Q: The target is the molybdopterin synthase sulfur carrier subunit from Planctomycetota: MKLTLEWMSQLRVAAGTALQVLDCPDGVHLTEALEQAIAELPDDRSEALRPLVLVDGRRVSALLVALDGVQVLTDGNPELRPGSTLVLSSPIAGG

The starting nanobody, numbered sequentially, is: EVQLVESGGGLVQPGGSLRLSCTASGMDSDYISVGWYRQAPGNQRELAATIIFHFRELYADSVKGRFTISRDKNTVYLQMNSLKPEDTAVYYCHLVTEIDEDGLVEYWGQGTQVTVSS

A model of the two together, with the target as the first chain:
């Protein structure tokens, strides 16, 4: 299934792109999709991005994830639907 | 503590307009996202619109082109145009902010009723 990841702010800088299209197995969960997205980037981008997104196989607690048209997530690891757009942001600059 | 006060709900005819407002108080820092969810009788609560980091607007497909989210300082607005009976719901203000080591925390308003009926 196809997913779109929109990397915002400093995540965009670390990822080296604002948008990433991902082809995932059906029934993928959020953390699995994030792992695959990071792994598909060039090694230097993956190395920079990973600590901002994942820790010990779980998303960083301050990572904001919004499922476009569905909800803003504060926690959890939901199963993703085909064609979903994930908006990802780090609030590190916030106060 | 963070408090959300909603207003602007009411009864309106189909095709009409309403403007909801939500004023946030008690925040020490800026919010990460603020927006509106809605819940119709017998349904689960669903996103209507939200702003992330003061500029990235997200909308449910069912309201795109009809609803506009905006903010002015500590107040977020939802302009609802071309209202349909399907928009009848309790609308809740939803705010997400960062708390130190705890990560993200969400706050909810009390809800304001929007009824679209002839």
């Amino acid at each position: 299934m196809k997913l779109t990841l929109e990397w915002m702010s400093q995540l965009r800088v670390a990822a080296g792109t604002a948008l990433q299209v991902l082809d995932c197995p059906d029934g993928v969960h959020l953390t699995e999709a994030l792992e695959q997205a990071i792994a598909e980037l060039p090694d230097d981008r993956s190395e920079a991005l990973r600590p901002l997104v994942l820790v010990d196989g779980r998303r960083v607690s301050a990572l904001l994830v919004a499922l476009d048209g569905v909800q803003v997530l504060t926690d959890g690891n939901p199963e993703l639907r085909p064609g979903s757009t994930l908006v990802l942001s780090s609030p590190i600059a916030g106060g | 503590e963070v408090q959300l006060v909603e207003s602007g709900g009411g009864l309106v005819q189909p095709g009409g307009s309403l403007r909801l407002s939500c004023t946030a108080s008690g925040m020490d820092s800026d919010y990460i996202s603020v927006g509106w969810y809605r819940q119709a009788p017998g349904n689960q609560r669903e996103l209507a619109a939200t702003i992330i980091f003061h500029f990235r607007e997200l909308y449910a497909d069912s309201v795109k082109g009809r609803f506009t989210i905006s903010r002015d300082k500590n107040t977020v607005y939802l302009q609802m145009n071309s209202l349909k009976p399907e928009d009848t719901a309790v609308y809740y203000c939803h705010l997400v902010t960062e708390i130190d080591e705890d990560g993200l925390v969400e706050y909810w308003g009390q809800g304001t009723q929007v009824t679209v009926s002839s």

A: All structures and binding outcomes here are computed predictions, not measurements.

Q: Binder L58, in CDR2, rests against target D68. How should L58→M rank against the starting design?

A: Far below it in predicted binding. No reliable pose emerges, so contacts cannot explain why.

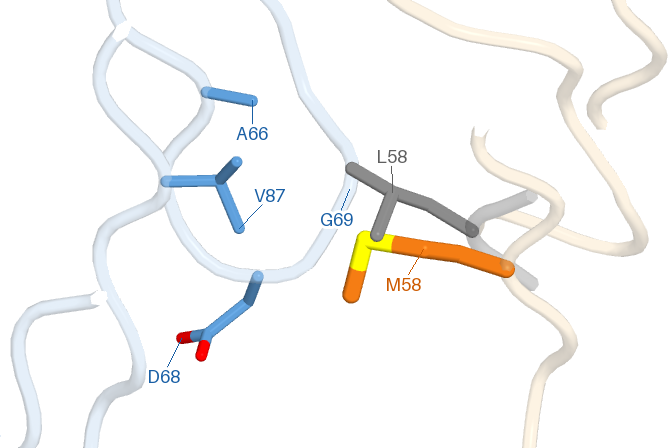
L58→M, with the old side chain gray, the new one orange, and target A66, D68, G69 and V87 blue. The close-ups each come from a single predicted structure, whose polar contacts are dashed; the discussion ignores those that don't recur across predictions.

Q: Binder S33, in CDR1, grazes target L64 and V72. What's the binding outcome of S33→N?

A: A predicted reduction, with no dependable pose. Asparagine may need more room than this spot offers.

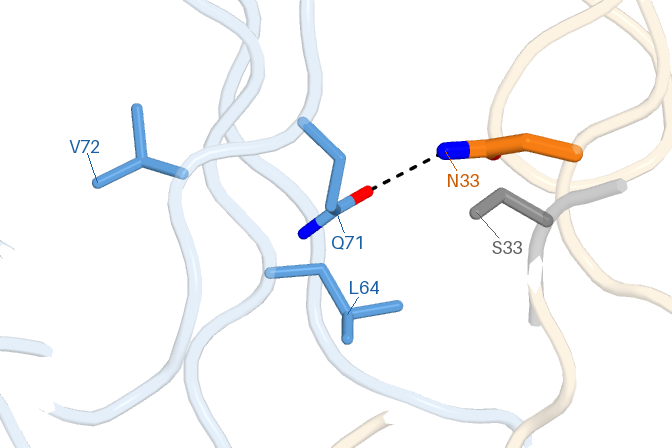
S33→N beside target L64, Q71 and V72.

Q: Binder Y59, in CDR2, brushes target D68 and G69. Would Y59→F make binding worse or better?

A: Neither, as modelled, so tyrosine stays. Phenylalanine keeps those faint contacts, suggesting the hydroxyl contributes little.

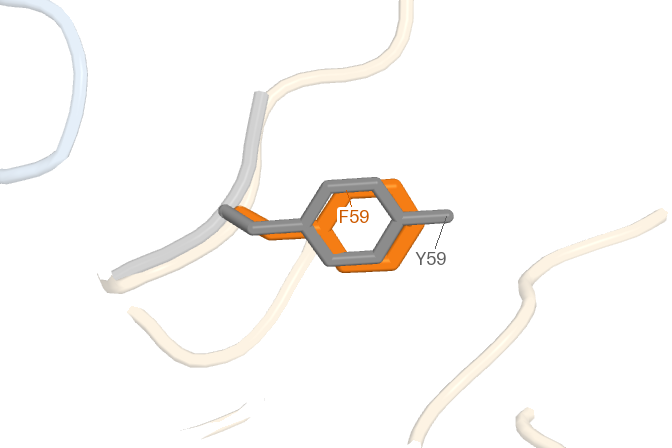
Y59→F, with no target residue close enough to draw.

Q: Binder H54, in CDR2, has no consistent target contact. Where does H54→Y rank against the starting design?

A: Above it in predicted binding, becoming the best design so far. Tyrosine makes no lasting contact either, and binder F53 leaves target S89 and S90. These contacts don't explain the gain.

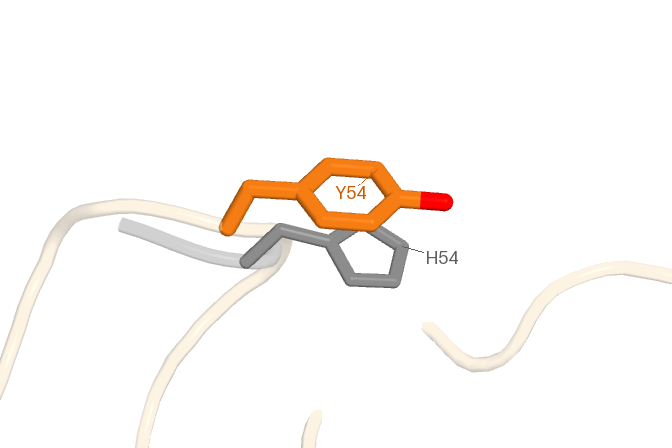
H54→Y, with no target residue near enough to show.

Q: With Y54 in place, binder L58 touches target D68 and V87. What does L58→M do now?

A: It reduces predicted binding. Methionine meets target G69 and V87, and the pose shifts, bringing binder F53 onto target L64, V65 and A66. Binder I32 leaves target P91, while target V72 loses its packing with binder T50 and its backbone hydrogen bond with binder Y37. Those losses may outweigh the gains.

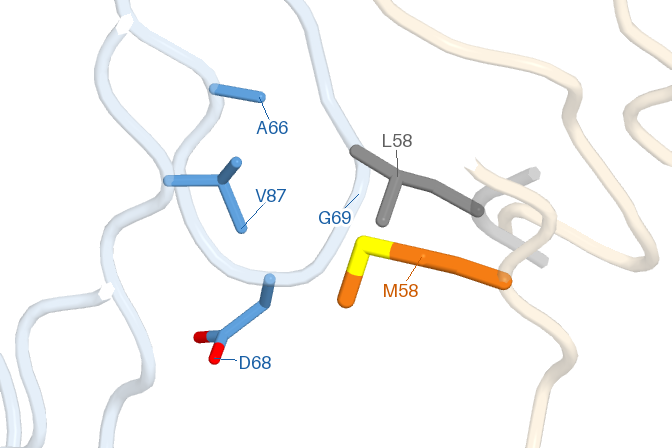
L58→M beside target A66, D68, G69 and V87.

Q: Binder G103, in CDR3, skims target S61 and A62. Would G103→D be worse or better?

A: Far worse in the prediction, without a reliable pose. Aspartate may crowd this target loop or place a charge unfavorably.

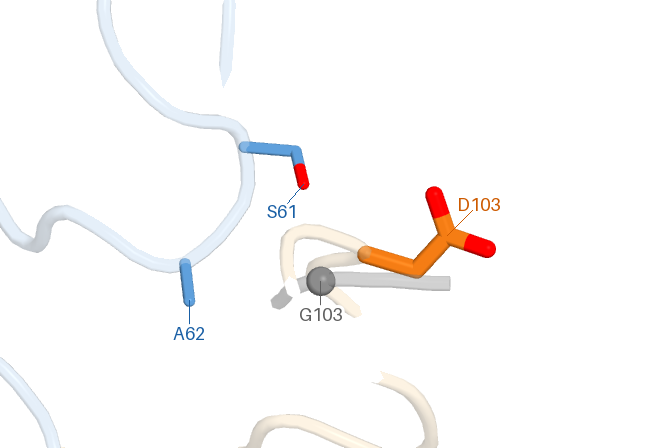
G103→D overlaid on the earlier pose, beside target S61 and A62.

Q: Binder L104, in CDR3, contacts target A62, L64 and T74 and shares a backbone hydrogen bond with target S61. How does L104→V rank?

A: Far below the best design so far in predicted binding. Its placement is uncertain; shorter valine, branched near the backbone, may fail to reach that patch.

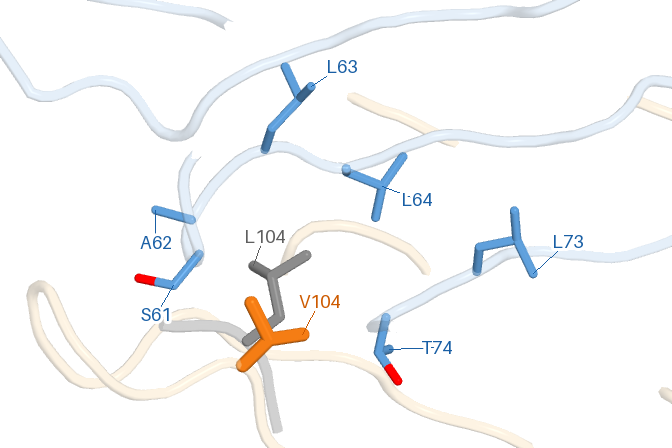
L104→V overlaid on the earlier pose, near target S61, A62, L64 and T74.

Q: Binder I32, in CDR1, lies against target L64 and P91; binder T97, in CDR3, has no stable contact. What comes of I32→R with T97→I?

A: A predicted improvement, and both carry forward. R32 keeps the packing and hydrogen-bonds to the backbone of target A62 and S89, while I97 stays uninvolved. Arginine's hydrocarbon stem and hydrogen-donating tip plausibly suit this site, though this variant cannot separate the replacements.

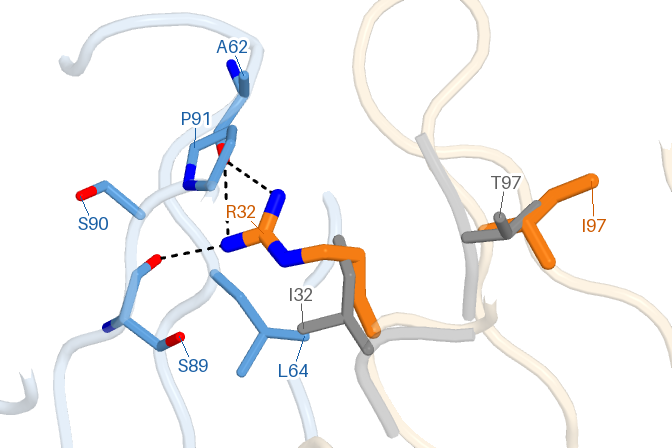
I32→R and T97→I, with target A62, L64, S89, S90 and P91.

Q: Binder F53, in CDR2, now lacks any regular target contact. Would F53→G weaken or strengthen binding?

A: Strengthen it, by prediction, so it is kept. Glycine adds no contact, and binder F55 leaves target M8. Perhaps the loop relaxes, but the contacts offer no explanation.

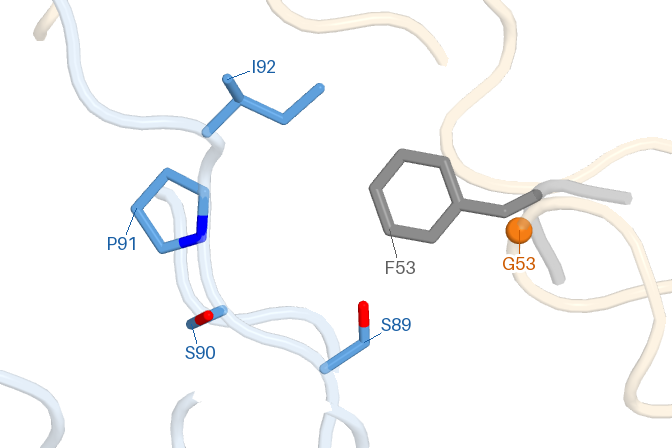
F53→G with target S89, S90, P91 and I92.

Q: Binder R32 now hydrogen-bonds to the backbone of target A62, S89 and S90, and touches L64 and P91. Where does R32→E rank?

A: Far below the best design so far in modelled binding, with no trustworthy pose. Glutamate's side chain cannot donate hydrogen bonds to backbone carbonyls and may repel them.

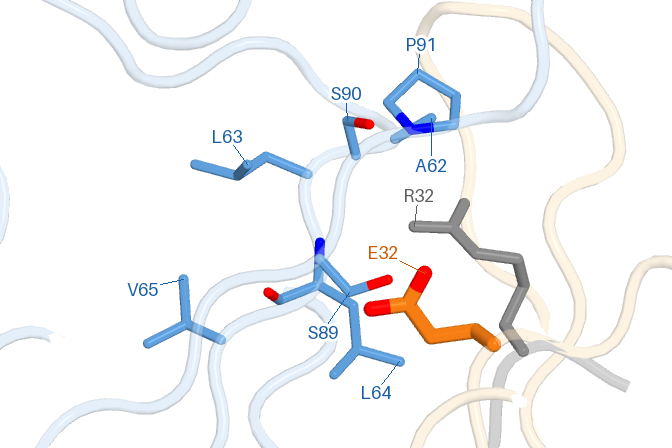
R32→E overlaid on the earlier pose, near target A62, L64, S89, S90 and P91.

Q: What's the outcome of replacing that same arginine by R32→N, together with E101→H at a CDR3 position lacking steady contact?

A: A predicted reduction. N32 only grazes target L64 and P91, and H101 gains no contact. Asparagine is probably too short for arginine's hydrogen bonds, although either replacement could contribute.

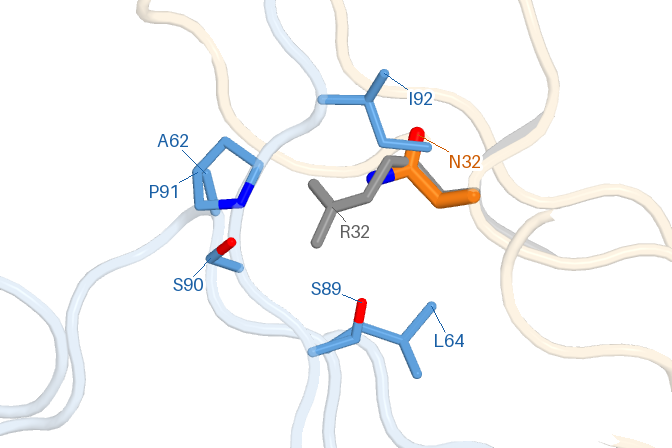
R32→N near target A62, L64, S89, S90 and P91.

Q: Binder I52, in CDR2, sits against target M8, L64 and A66. Would I52→F be worse or better?

A: Worse, as computed. Phenylalanine additionally reaches target V65, V72, V87 and S89. Binder L47 and E106 gain hydrogen bonds, and F55 regains target M8. However, binder L47, T50 and R56 lose packing against target Q71, V72 and E6, respectively. The ring may unsettle the surrounding fit.

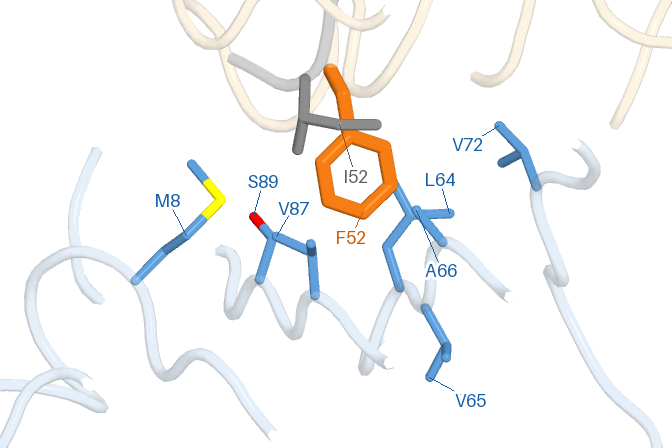
I52→F among target M8, L64, V65, A66, V72, V87 and S89.

Q: How does R32→L rank, replacing the binder arginine that both packs and bonds to the target backbone?

A: Below the best design so far in predicted binding. Leucine still contacts target L64 and P91 but loses the hydrogen bonds, suggesting that arginine's polar tip matters.

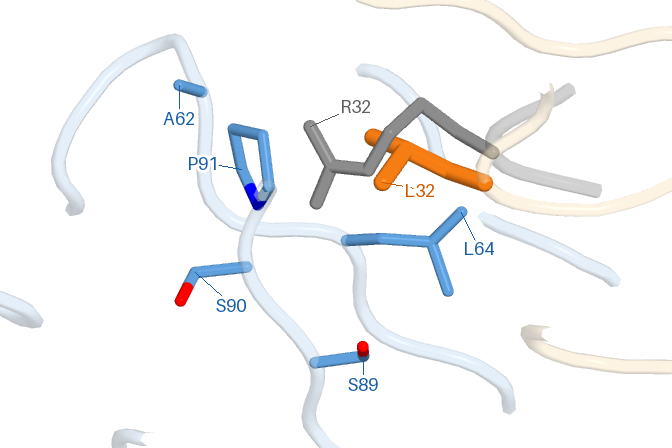
R32→L beside target A62, L64, S89, S90 and P91.

Q: Binder L104 still nestles against target A62, L64 and T74. What follows from L104→P?

A: A large predicted reduction, with no settled pose. Proline, like valine, lacks leucine's reach, and it may also distort CDR3.

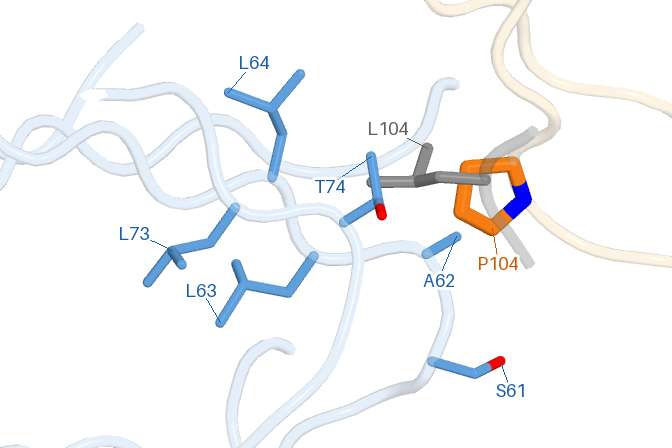
L104→P overlaid on the earlier pose, near target A62, L64 and T74.

Q: Binder L58 still touches target D68 and V87. With R32, G53 and I97 now present, would L58→M be worse or better?

A: Better in the prediction, and it carries forward. Methionine contacts target A66, D68 and Q71, while binder R56 gains a salt bridge to target D68 and packing against V87. Binder R32 loses its bond to target S90, and binder L47 and T50 leave target Q71 and V72, respectively. Given its earlier setbacks, flexible methionine apparently helps only in suitable surroundings.

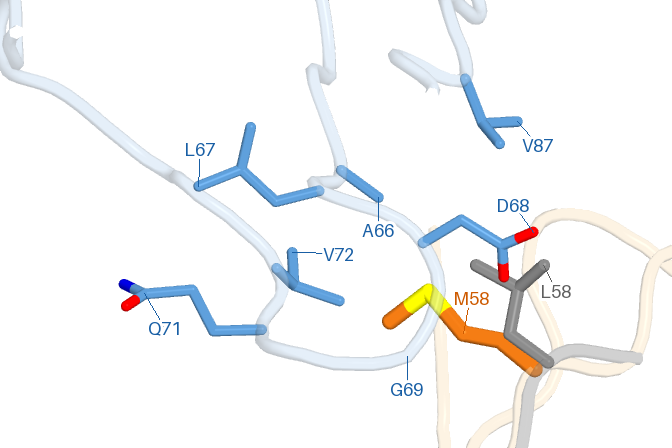
L58→M near target A66, D68, Q71 and V87.

Q: In CDR3, binder V96 touches target T74, and binder E98 touches target A62 and P91. Where does V96→A with E98→K rank?

A: Far below the best design so far in expected binding, with no convincing pose. Reduced packing, reversed charge or both could be responsible.

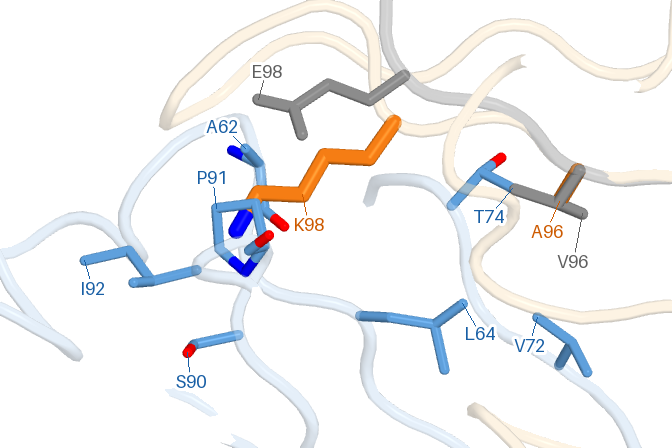
V96→A and E98→K overlaid on the earlier pose, near target A62, T74 and P91.

Q: Binder G103 now just brushes target S61. What's the outcome of G103→S?

A: No meaningful predicted shift, so glycine stays. Serine grazes target A62, and binder R32 regains its bond to target S90. A small neutral side chain seems tolerable here, unlike aspartate earlier.

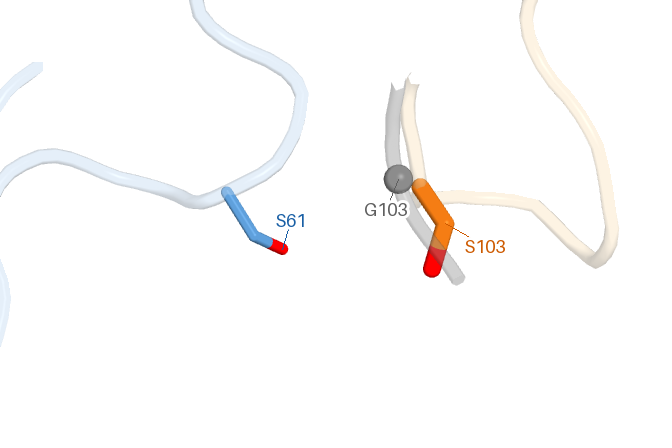
G103→S beside target S61.

Q: Which design is best overall?

A: The one carrying I32→R, F53→G, H54→Y, L58→M and T97→I. It has a confidently modelled interface and is predicted to bind far better than the start: EVQLVESGGGLVQPGGSLRLSCTASGMDSDYRSVGWYRQAPGNQRELAATIIGYFREMYADSVKGRFTISRDKNTVYLQMNSLKPEDTAVYYCHLVIEIDEDGLVEYWGQGTQVTVSS

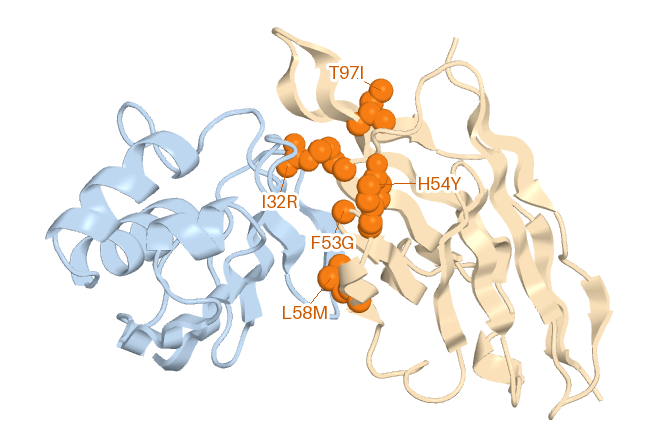
The final complex, with the target pale blue, the binder pale orange, and side chains differing from the start as orange spheres.

Q: What does this target want from a binder?

A: The predictions favor packing across its strands, supported by hydrogen bonds to its backbone. Arginine at binder position 32 supplies both, resting on target L64 and P91 while bonding to A62 and S89. In the framework, Y37 bonds to the backbone of target V72, and binder L47 covers target G69 and V70.

In CDR2, they favor medium-sized, hydrophobic I52 against target M8, A66 and V87, and positive R56 pairing with target E6 and D68. Binder G53 and Y54 help without steady contact, and M58 helps only after the other replacements. In CDR3, they favor leucine's reach at 104, with V96 and E106 against target T74 and binder E98 against target A62 and P91.

They disfavor glutamate or leucine at binder position 32, asparagine at 33, phenylalanine at 52, aspartate at 103, and valine or proline at 104, as well as R32→N with E101→H and V96→A with E98→K.